Scientist: Which surface of the target, a DUF3887 domain-containing protein from Candidatus Marinimicrobia, does this 93-residue minibinder cover? These are the sequences.

Target: MNRSFIRIFLLMLLLTASQSSCKSDRKNSVFTDLAKDYVLLLVDNEYTKAENLFGSPMRGKMKKGGLELMWNETVSKFGRFKRMISSREERIDKYTIIYIKCDFEVTKLDIKIIYDNKMKVMDFAFIPGENKVGIGKWIDDLLSFSIS

Starting binder: EPFLYLRYRRFYASGNPHYDRAAFRLLYGEPDDETVEATVKAMLAVAAENGVTPTDEQIENQRKFARKMFSLRANPAGFPEFERLFERFFLRQ

Predicted complex (target, then binder):
């Protein structure tokens, strides 16, 4: 190997090592951490604090007390929150979607939180169990449906 | 009880990313031509994965469907029909 090739190789190795040392083994994004904190606010009945995380469109759509009502109905149907099992992140257009699979007394629920590009909560949902979708049937139905 | 039972927000996560993107865009996407085309492309990707090649007329019907959904979503008077169509095509499979 000539000296120029060795220098280029060592420089590339140094850059790789530098980036690797700056990053922990953390698998969570900022959005995942925010979403876990949001769930814990609901678990702790801190609805005012949770509502402070809403973006302006969400604040305009949510009735006063609506978040508390939705959480209380969820707990009434499925029992108390027990723990978070896992999470995943998806990006669609400018939005980030976090799914947190949670263990409740009766069943598992996915808590879905949708963030805008300003890290504000745009919407959320409680999803009981996995959806099974008949994709072939959906395609046939949708393609045969005529809109005037 | 329409607010408490916006069930389409609870059940659209199918595990198929193209299907889920189409559903997401109809619920939350900007009501513009770029989003209509992105939605139709996602629907066509699901069709292609299942061995279906839509006709040009069927593709145009998908654009009309996406535009209709955005129009219904724009005003509270359209919300019941939006929910009915969304439930029919995205939740009751």
């Amino acid at each position: 190997m000539n000296r120029s090739f060795i220098r280029i190789f060592l420089l590339m190795l140094l850059l790789t090592a530098s980036q690797s040392s700056c990053k922990s083994d953390r698998k969570n994004s900022v959005f995942t951490d925010l979403a876990k904190d949001y769930v814990l606010l609901l678990v702790d009945n801190e609805y005012t604090k949770a509502e402070n995380l809403f973006g302006s469109p969400m604040r305009g759509k949510m009735k006063k007390g609506g978040l508390e009502l939705m959480w209380n109905e969820t707990v009434s149907k499925f029992g108390r929150f027990k723990r978070m099992i896992s999470s995943r992140e998806e990006r669609i257009d400018k939005y980030t979607i976090i799914y947190i699979k949670c263990d409740f007394e009766v069943t598992k629920l996915d808590i879905k939180i949708i963030y805008d590009n300003k890290m504000k909560v745009m919407d959320f949902a409680f999803i009981p169990g996995e959806n099974k979708v008949g994709i072939g049937k959906w395609i046939d139905d949708l393609l045969s449906f005529s809109i005037s | 009880e329409p607010f408490l039972y916006l069930r389409y927000r609870r059940f659209y996560a199918s595990g198929n990313p193209h299907y889920d993107r189409a559903a997401f865009r109809l619920l939350y996407g900007e009501p513009d031509d770029e989003t209509v085309e992105a939605t139709v492309k996602a629907m066509l990707a699901v069709a292609a994965e299942n061995g279906v090649t839509p006709t040009d007329e069927q593709i145009e019907n998908q654009r009309k469907f996406a535009r209709k959904m955005f129009s219904l979503r724009a005003n509270p008077a359209g919300f019941p029909e939006f929910e009915r169509l969304f439930e029919r095509f995205f939740l009751r499979q």

Colleague: It covers a stretch of the target's strands, including Ile92, Tyr95 and Ile114, and a helical segment bearing Trp138, Ile139 and Leu142. All structures and outcomes here are computed, with no experimental check. Each step alters the running best and is compared with it.

Scientist: What does the binder replacement F24W do?

Colleague: It is predicted to weaken binding greatly, so we keep the starting design. Phe24, in the binder's first helix, nestles among the target's Ile92, Tyr95, Ile97 and Ile114. With tryptophan, no reliable complex emerges, which suggests the larger ring does not fit this hydrophobic patch.

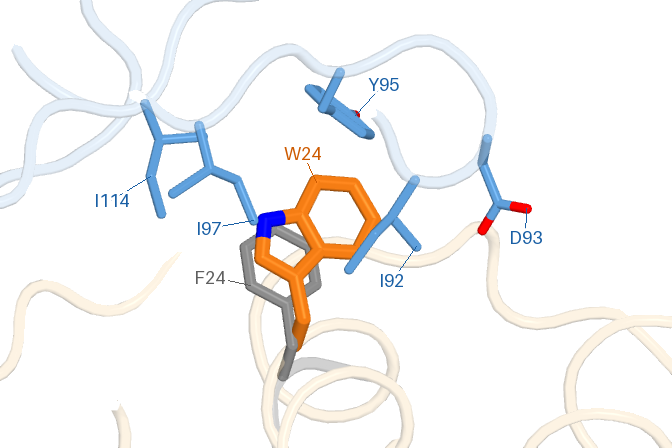
F24W beside the target's Ile92, Tyr95, Ile97 and Ile114, with the old side chain gray, the new one orange and target residues blue. Only one of the repeated predictions is pictured each time, with dashes for its possible hydrogen bonds; the discussion ignores those that don't recur across predictions.

Scientist: What about N61H, in the third helix?

Colleague: Predicted affinity is essentially unchanged, and Asn61 stays. Asparagine only grazes the target's Phe145, Ser146 and Ile147, while histidine grazes just Ile147. Neither seems to contribute much at this edge.

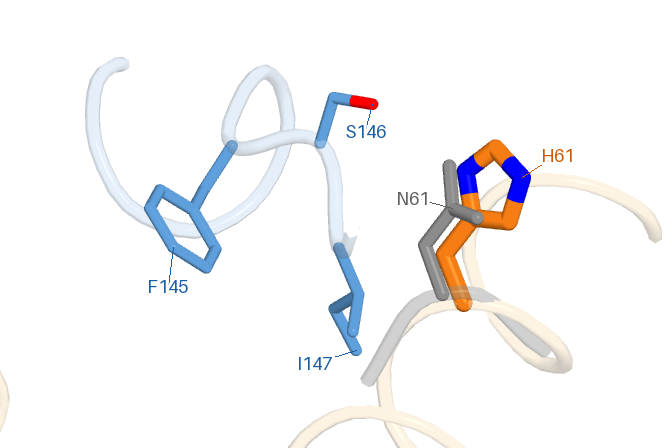
N61H near the target's Phe145, Ser146 and Ile147.

Scientist: And M43L/F65M together?

Colleague: The pair ranks level with the running best and is set aside. In the second helix, Met43 touches the target's Trp138 and Leu142, whereas leucine keeps only Trp138. In the third, methionine retains Phe65's contact with target Ile147 but trades Leu142 for Phe145. Both sites remain hydrophobic, which may explain the tolerance.

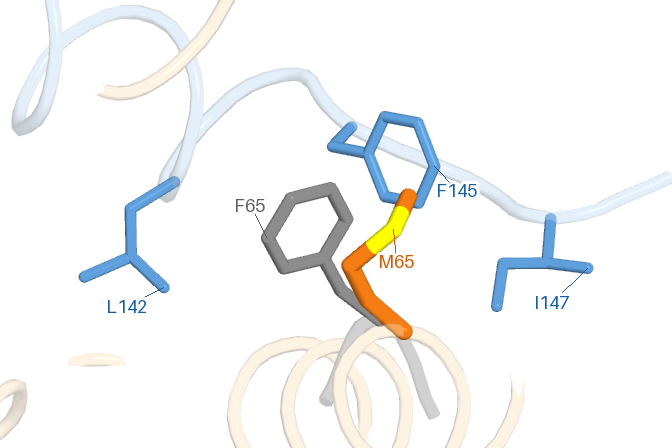
F65M with the target's Leu142, Phe145 and Ile147.

Scientist: How does N50D fare?

Colleague: The predicted effect is negative, so it is dropped. Either side chain, in the second helix, rests against the target's Ile139, but the binder's Val52 loses its contact with that residue. A charged carboxylate is probably harder to accommodate beside isoleucine than a neutral amide.

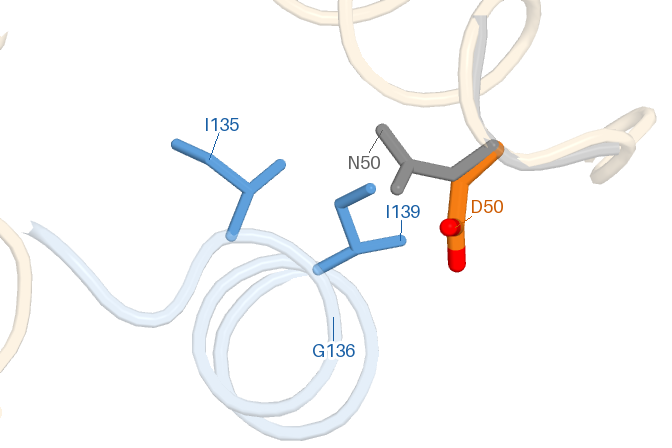
N50D near the target's Ile135, Gly136 and Ile139.

Scientist: What happens with R10H/A22L?

Colleague: Predicted affinity is higher, and this becomes the running best. Arg10, in the binder's opening loop, sits near the target's like-charged Lys77; the mostly neutral histidine lightly meets target Phe126 instead. In the first helix, Ala22 has no lasting contact, while leucine just reaches target Trp138. The binder's Asn16 also gains Ile135, and its Met43 moves from Trp138 and Leu142 to Ile139 and Leu143. Relieved repulsion and added hydrophobic surface are both plausible causes, and this step cannot separate them.

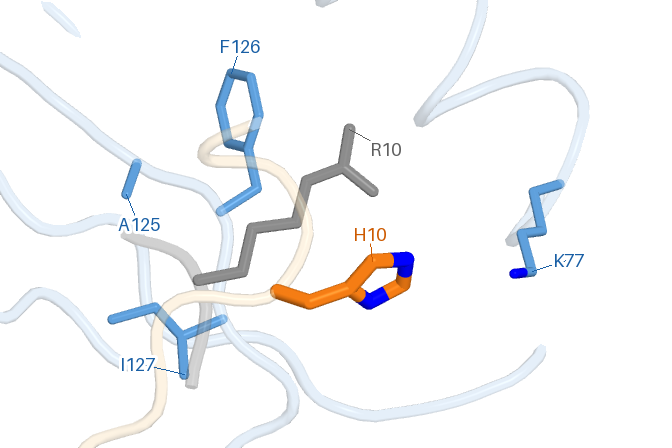
R10H with the target's Lys77, Ala125, Phe126 and Ile127.

Scientist: What does L4S do in that opening loop?

Colleague: It leaves predicted binding much as it is, and is not kept. Neither leucine nor serine engages the target consistently, so the change in polarity apparently matters little.

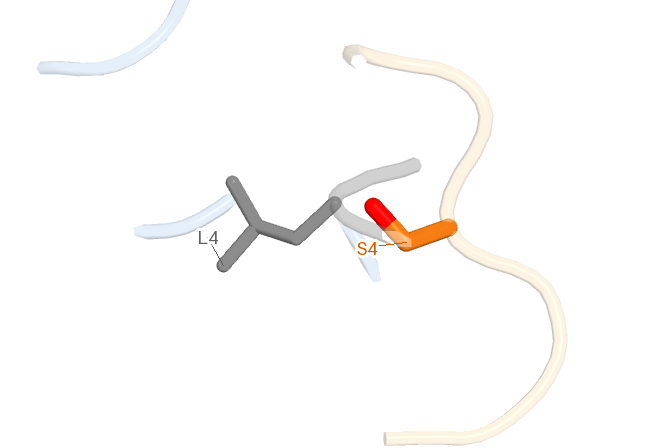
L4S, with the old binder laid onto the new pose and no target residue close enough to draw.

Scientist: And R9P/N61E?

Colleague: The predicted effect is neutral, leaving the running best in place. The binder's Arg9 here forms a salt bridge with target Glu73, which proline gives up for a faint touch on Ile127 and Pro128. Glu61 goes beyond asparagine's glancing contacts, hydrogen bonding to the target's Ser146 and the backbone of Ile147. Loss and gain may cancel, or both may be minor.

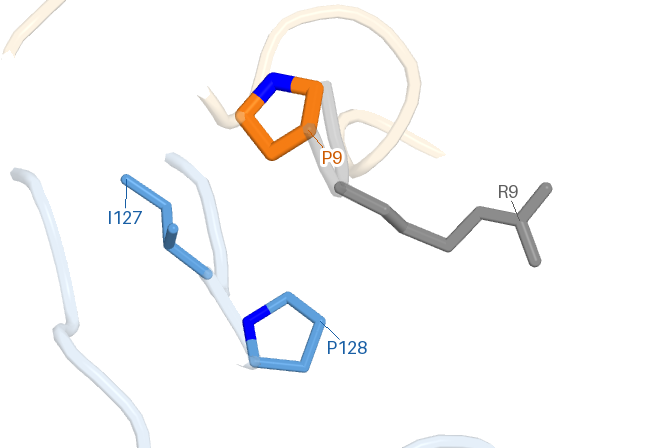
R9P near the target's Ile127 and Pro128, with the old binder laid onto the new pose.

Scientist: What about D20Q, in the first helix?

Colleague: It is predicted to strengthen binding and is carried forward. Asp20 has no stable partner on the target, whereas glutamine lies against Tyr99 and Ile127 and hydrogen bonds to Lys112. Its longer, uncharged side chain likely suits a site that mixes nonpolar surface with a hydrogen bond donor. The pose also shifts: the binder's His10 meets Met70 and pairs backbone to backbone with Phe126, and its Phe11 reaches Phe78, while contacts with target Val133 fall away. The benefit may therefore extend beyond glutamine's own contacts.

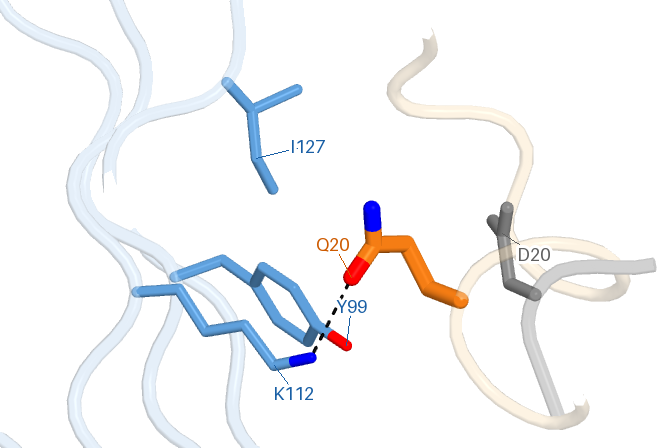
D20Q with the target's Tyr99, Lys112 and Ile127.

Scientist: How does P54Y/F89Y compare?

Colleague: It ranks far lower and is discarded. Pro54, in the loop after the second helix, leans on target Leu143. Phe89, in the fourth helix, contacts Asp141, Leu142 and Phe145, with a backbone hydrogen bond to Trp138. The variant has no dependable placement on the target. A bulky ring replacing proline could disturb the loop, or the hydroxyl at 89 could crowd a largely nonpolar site, but neither can be singled out.

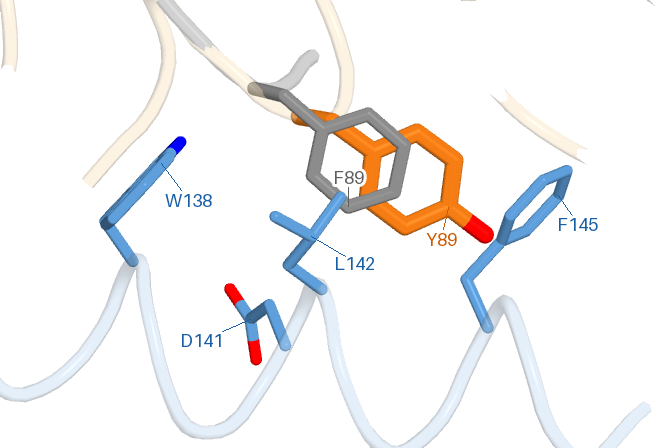
F89Y beside the target's Trp138, Asp141, Leu142 and Phe145, with the variant laid onto the earlier design's pose.

Scientist: What does R9N do?

Colleague: Predicted affinity is much lower, so Arg9 remains. Arginine has no persistent target contact in the current pose, yet with asparagine the complex cannot be modelled with confidence. The contacts do not explain this. Proline is tolerated alongside N61E in the earlier design, so we cannot conclude that the positive charge is essential.

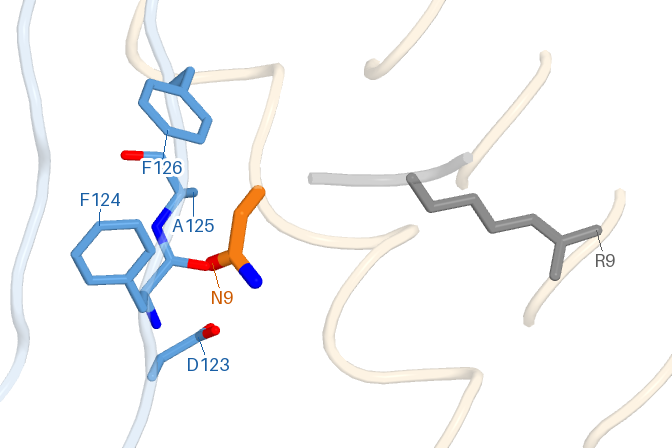
R9N near the target's Asp123, Phe124, Ala125 and Phe126, with the variant laid onto the earlier design's pose.

Scientist: And Y19F, in the first helix?

Colleague: Predicted binding holds steady, and we keep tyrosine. Both rings sit against the target's Ile135 and Trp138, suggesting that the ring supplies the contact and the hydroxyl adds little.

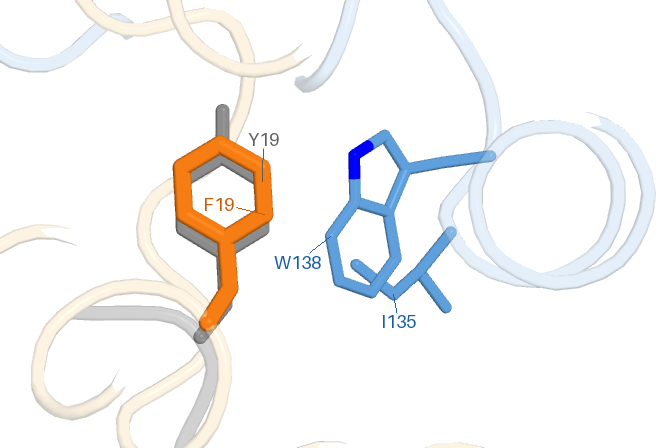
Y19F against the target's Ile135 and Trp138.

Scientist: What comes of T35N/M43I, both in the second helix?

Colleague: The predicted effect is positive, giving a new running best. Position 35 stays clear of the target with either residue. Met43 touches target Ile139 and Leu143, while isoleucine settles on Leu142. The binder's Gln62 also gains Leu143, though its Arg25 loses a salt bridge with Asp93. The branched side chain may seat the helix better, but an indirect contribution from Asn35 cannot be excluded.

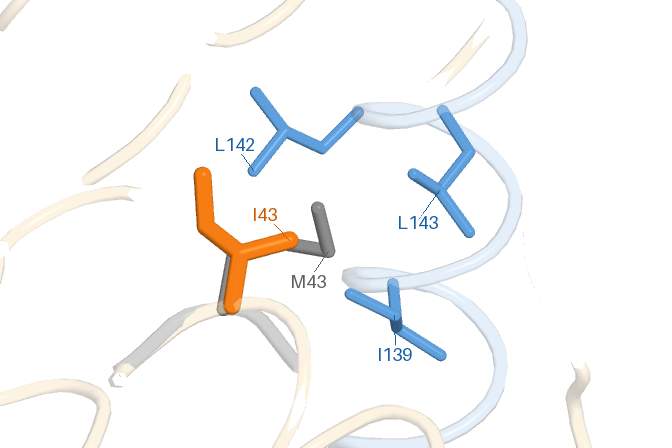
M43I with the target's Ile139, Leu142 and Leu143.

Scientist: What about R9N/Y28V?

Colleague: This pair is predicted to weaken binding sharply and is not adopted. Position 9 has no firm contact before or after. Tyr28, in the first helix, lies against the target's Tyr95, Ile114 and Asp123 and hydrogen bonds to Asp123. Valine loses all this and makes only a backbone hydrogen bond to Tyr95, although the binder's Glu30 gains a salt bridge with Lys94. Losing the ring looks costly, but R9N is already very unfavorable alone, so valine's share is uncertain.

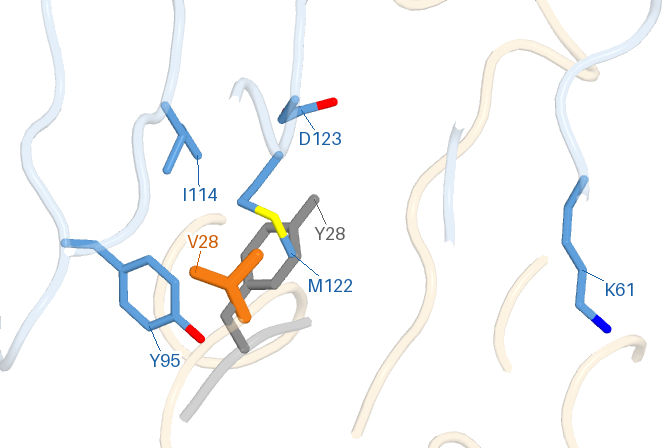
Y28V among the target's Lys61, Tyr95, Ile114, Met122 and Asp123.

Scientist: How does P80K fare in the fourth helix?

Colleague: It ranks neither higher nor lower to any real degree, so Pro80 stays. Neither residue makes regular contact with the target, and the added charge finds no partner there.

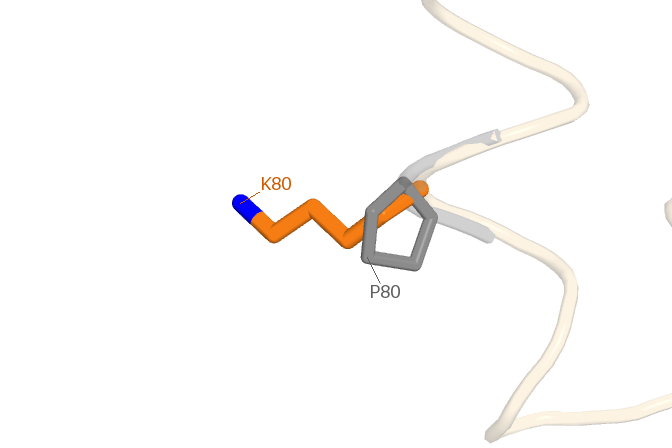
P80K, with no target residue near enough to be shown.

Scientist: And Y28V/F79R?

Colleague: Predicted affinity is lower, and the running best stands. Valine touches target Ile114 and bonds to Tyr95 through the backbone, but again lacks tyrosine's hydrogen bond to Asp123. The binder's Arg25 regains its salt bridge with Asp93. Position 79, in the fourth helix, is off the interface either way, though arginine could affect the binder's own fold. Both Val28 variants rank lower, which points toward tyrosine without isolating its effect.

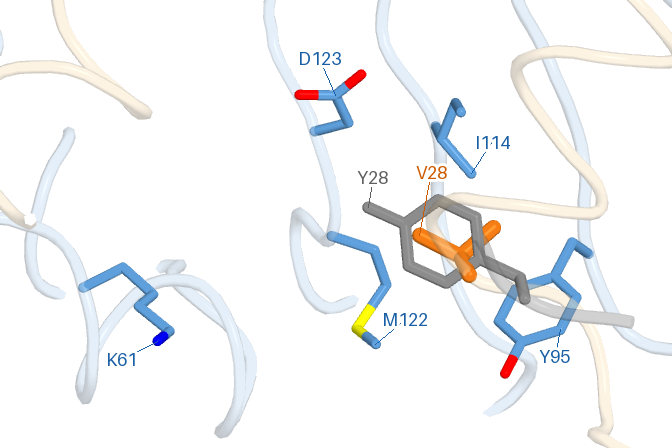
Y28V near the target's Lys61, Tyr95, Ile114, Met122 and Asp123.

Scientist: What does Y19F/V52N do?

Colleague: It makes no appreciable difference to predicted binding and is left out. Phe19 again preserves the contacts with target Ile135 and Trp138. The loop residue Val52 only skims Ile139, Asp140 and Leu143, whereas asparagine hydrogen bonds to Asp140. Meanwhile, the binder's Phe11 loses contact with Leu109, and its Gln62 with Leu142. Those losses may offset the new bond, or the bond may be worth little in competition with water.

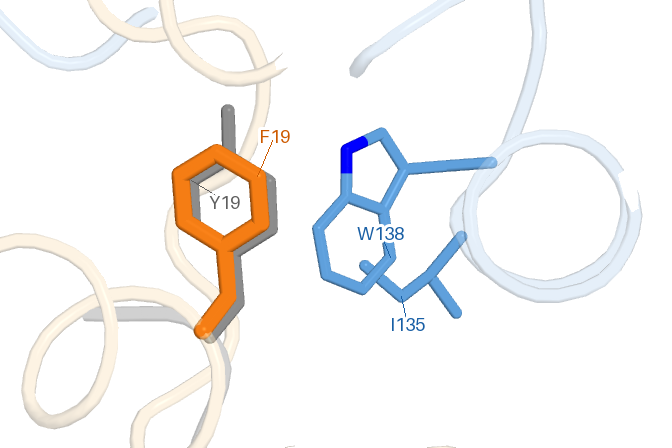
Y19F beside the target's Ile135 and Trp138.

Scientist: Which design is best overall?

Colleague: The one carrying R10H/D20Q/A22L/T35N/M43I. It ranks far higher than the start, and its interface is modelled with confidence.

Its sequence is: EPFLYLRYRHFYASGNPHYQRLAFRLLYGEPDDENVEATVKAILAVAAENGVTPTDEQIENQRKFARKMFSLRANPAGFPEFERLFERFFLRQ

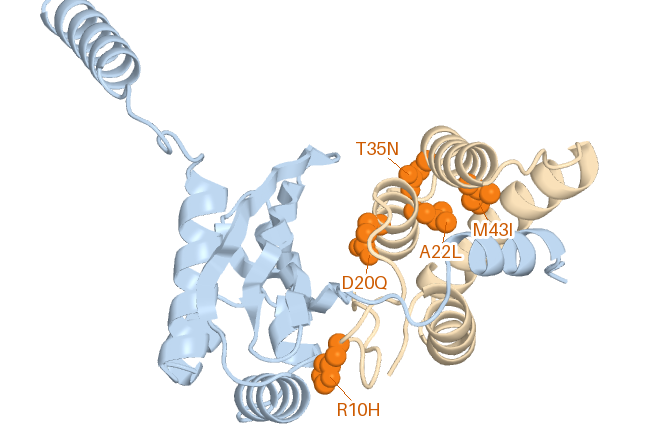
The whole final complex, with the target pale blue, the binder pale orange and side chains that differ from the start as orange spheres.

Scientist: So what does this target want from a binder?

Colleague: On the strands, the predictions favor the binder's Phe24 in the patch around Ile92, Ile97 and Ile114, and probably Tyr28 for its ring and its hydrogen bond to Asp123. They favor a long, neutral amide at 20, reaching the target's Tyr99, Lys112 and Ile127. The binder's His10 and Tyr12 pair through their backbones with Phe126, while Phe11 covers nearby nonpolar residues.

Along the target's stretch from Ile135 to Ile147, the modelled interface is mainly hydrophobic, carried by the binder's Leu22, Ile43, Val46, Pro54, Phe65, Phe89 and Phe90, plus either tyrosine or phenylalanine at 19. Support for His10, Leu22 and Ile43 comes only from paired replacements.

The predictions argue against tryptophan at 24, aspartate at 50, asparagine at 9 and the P54Y/F89Y pair, and less conclusively against valine at 28. Extra hydrogen bonds from 52 or 61 bring no net predicted gain in the combinations tried.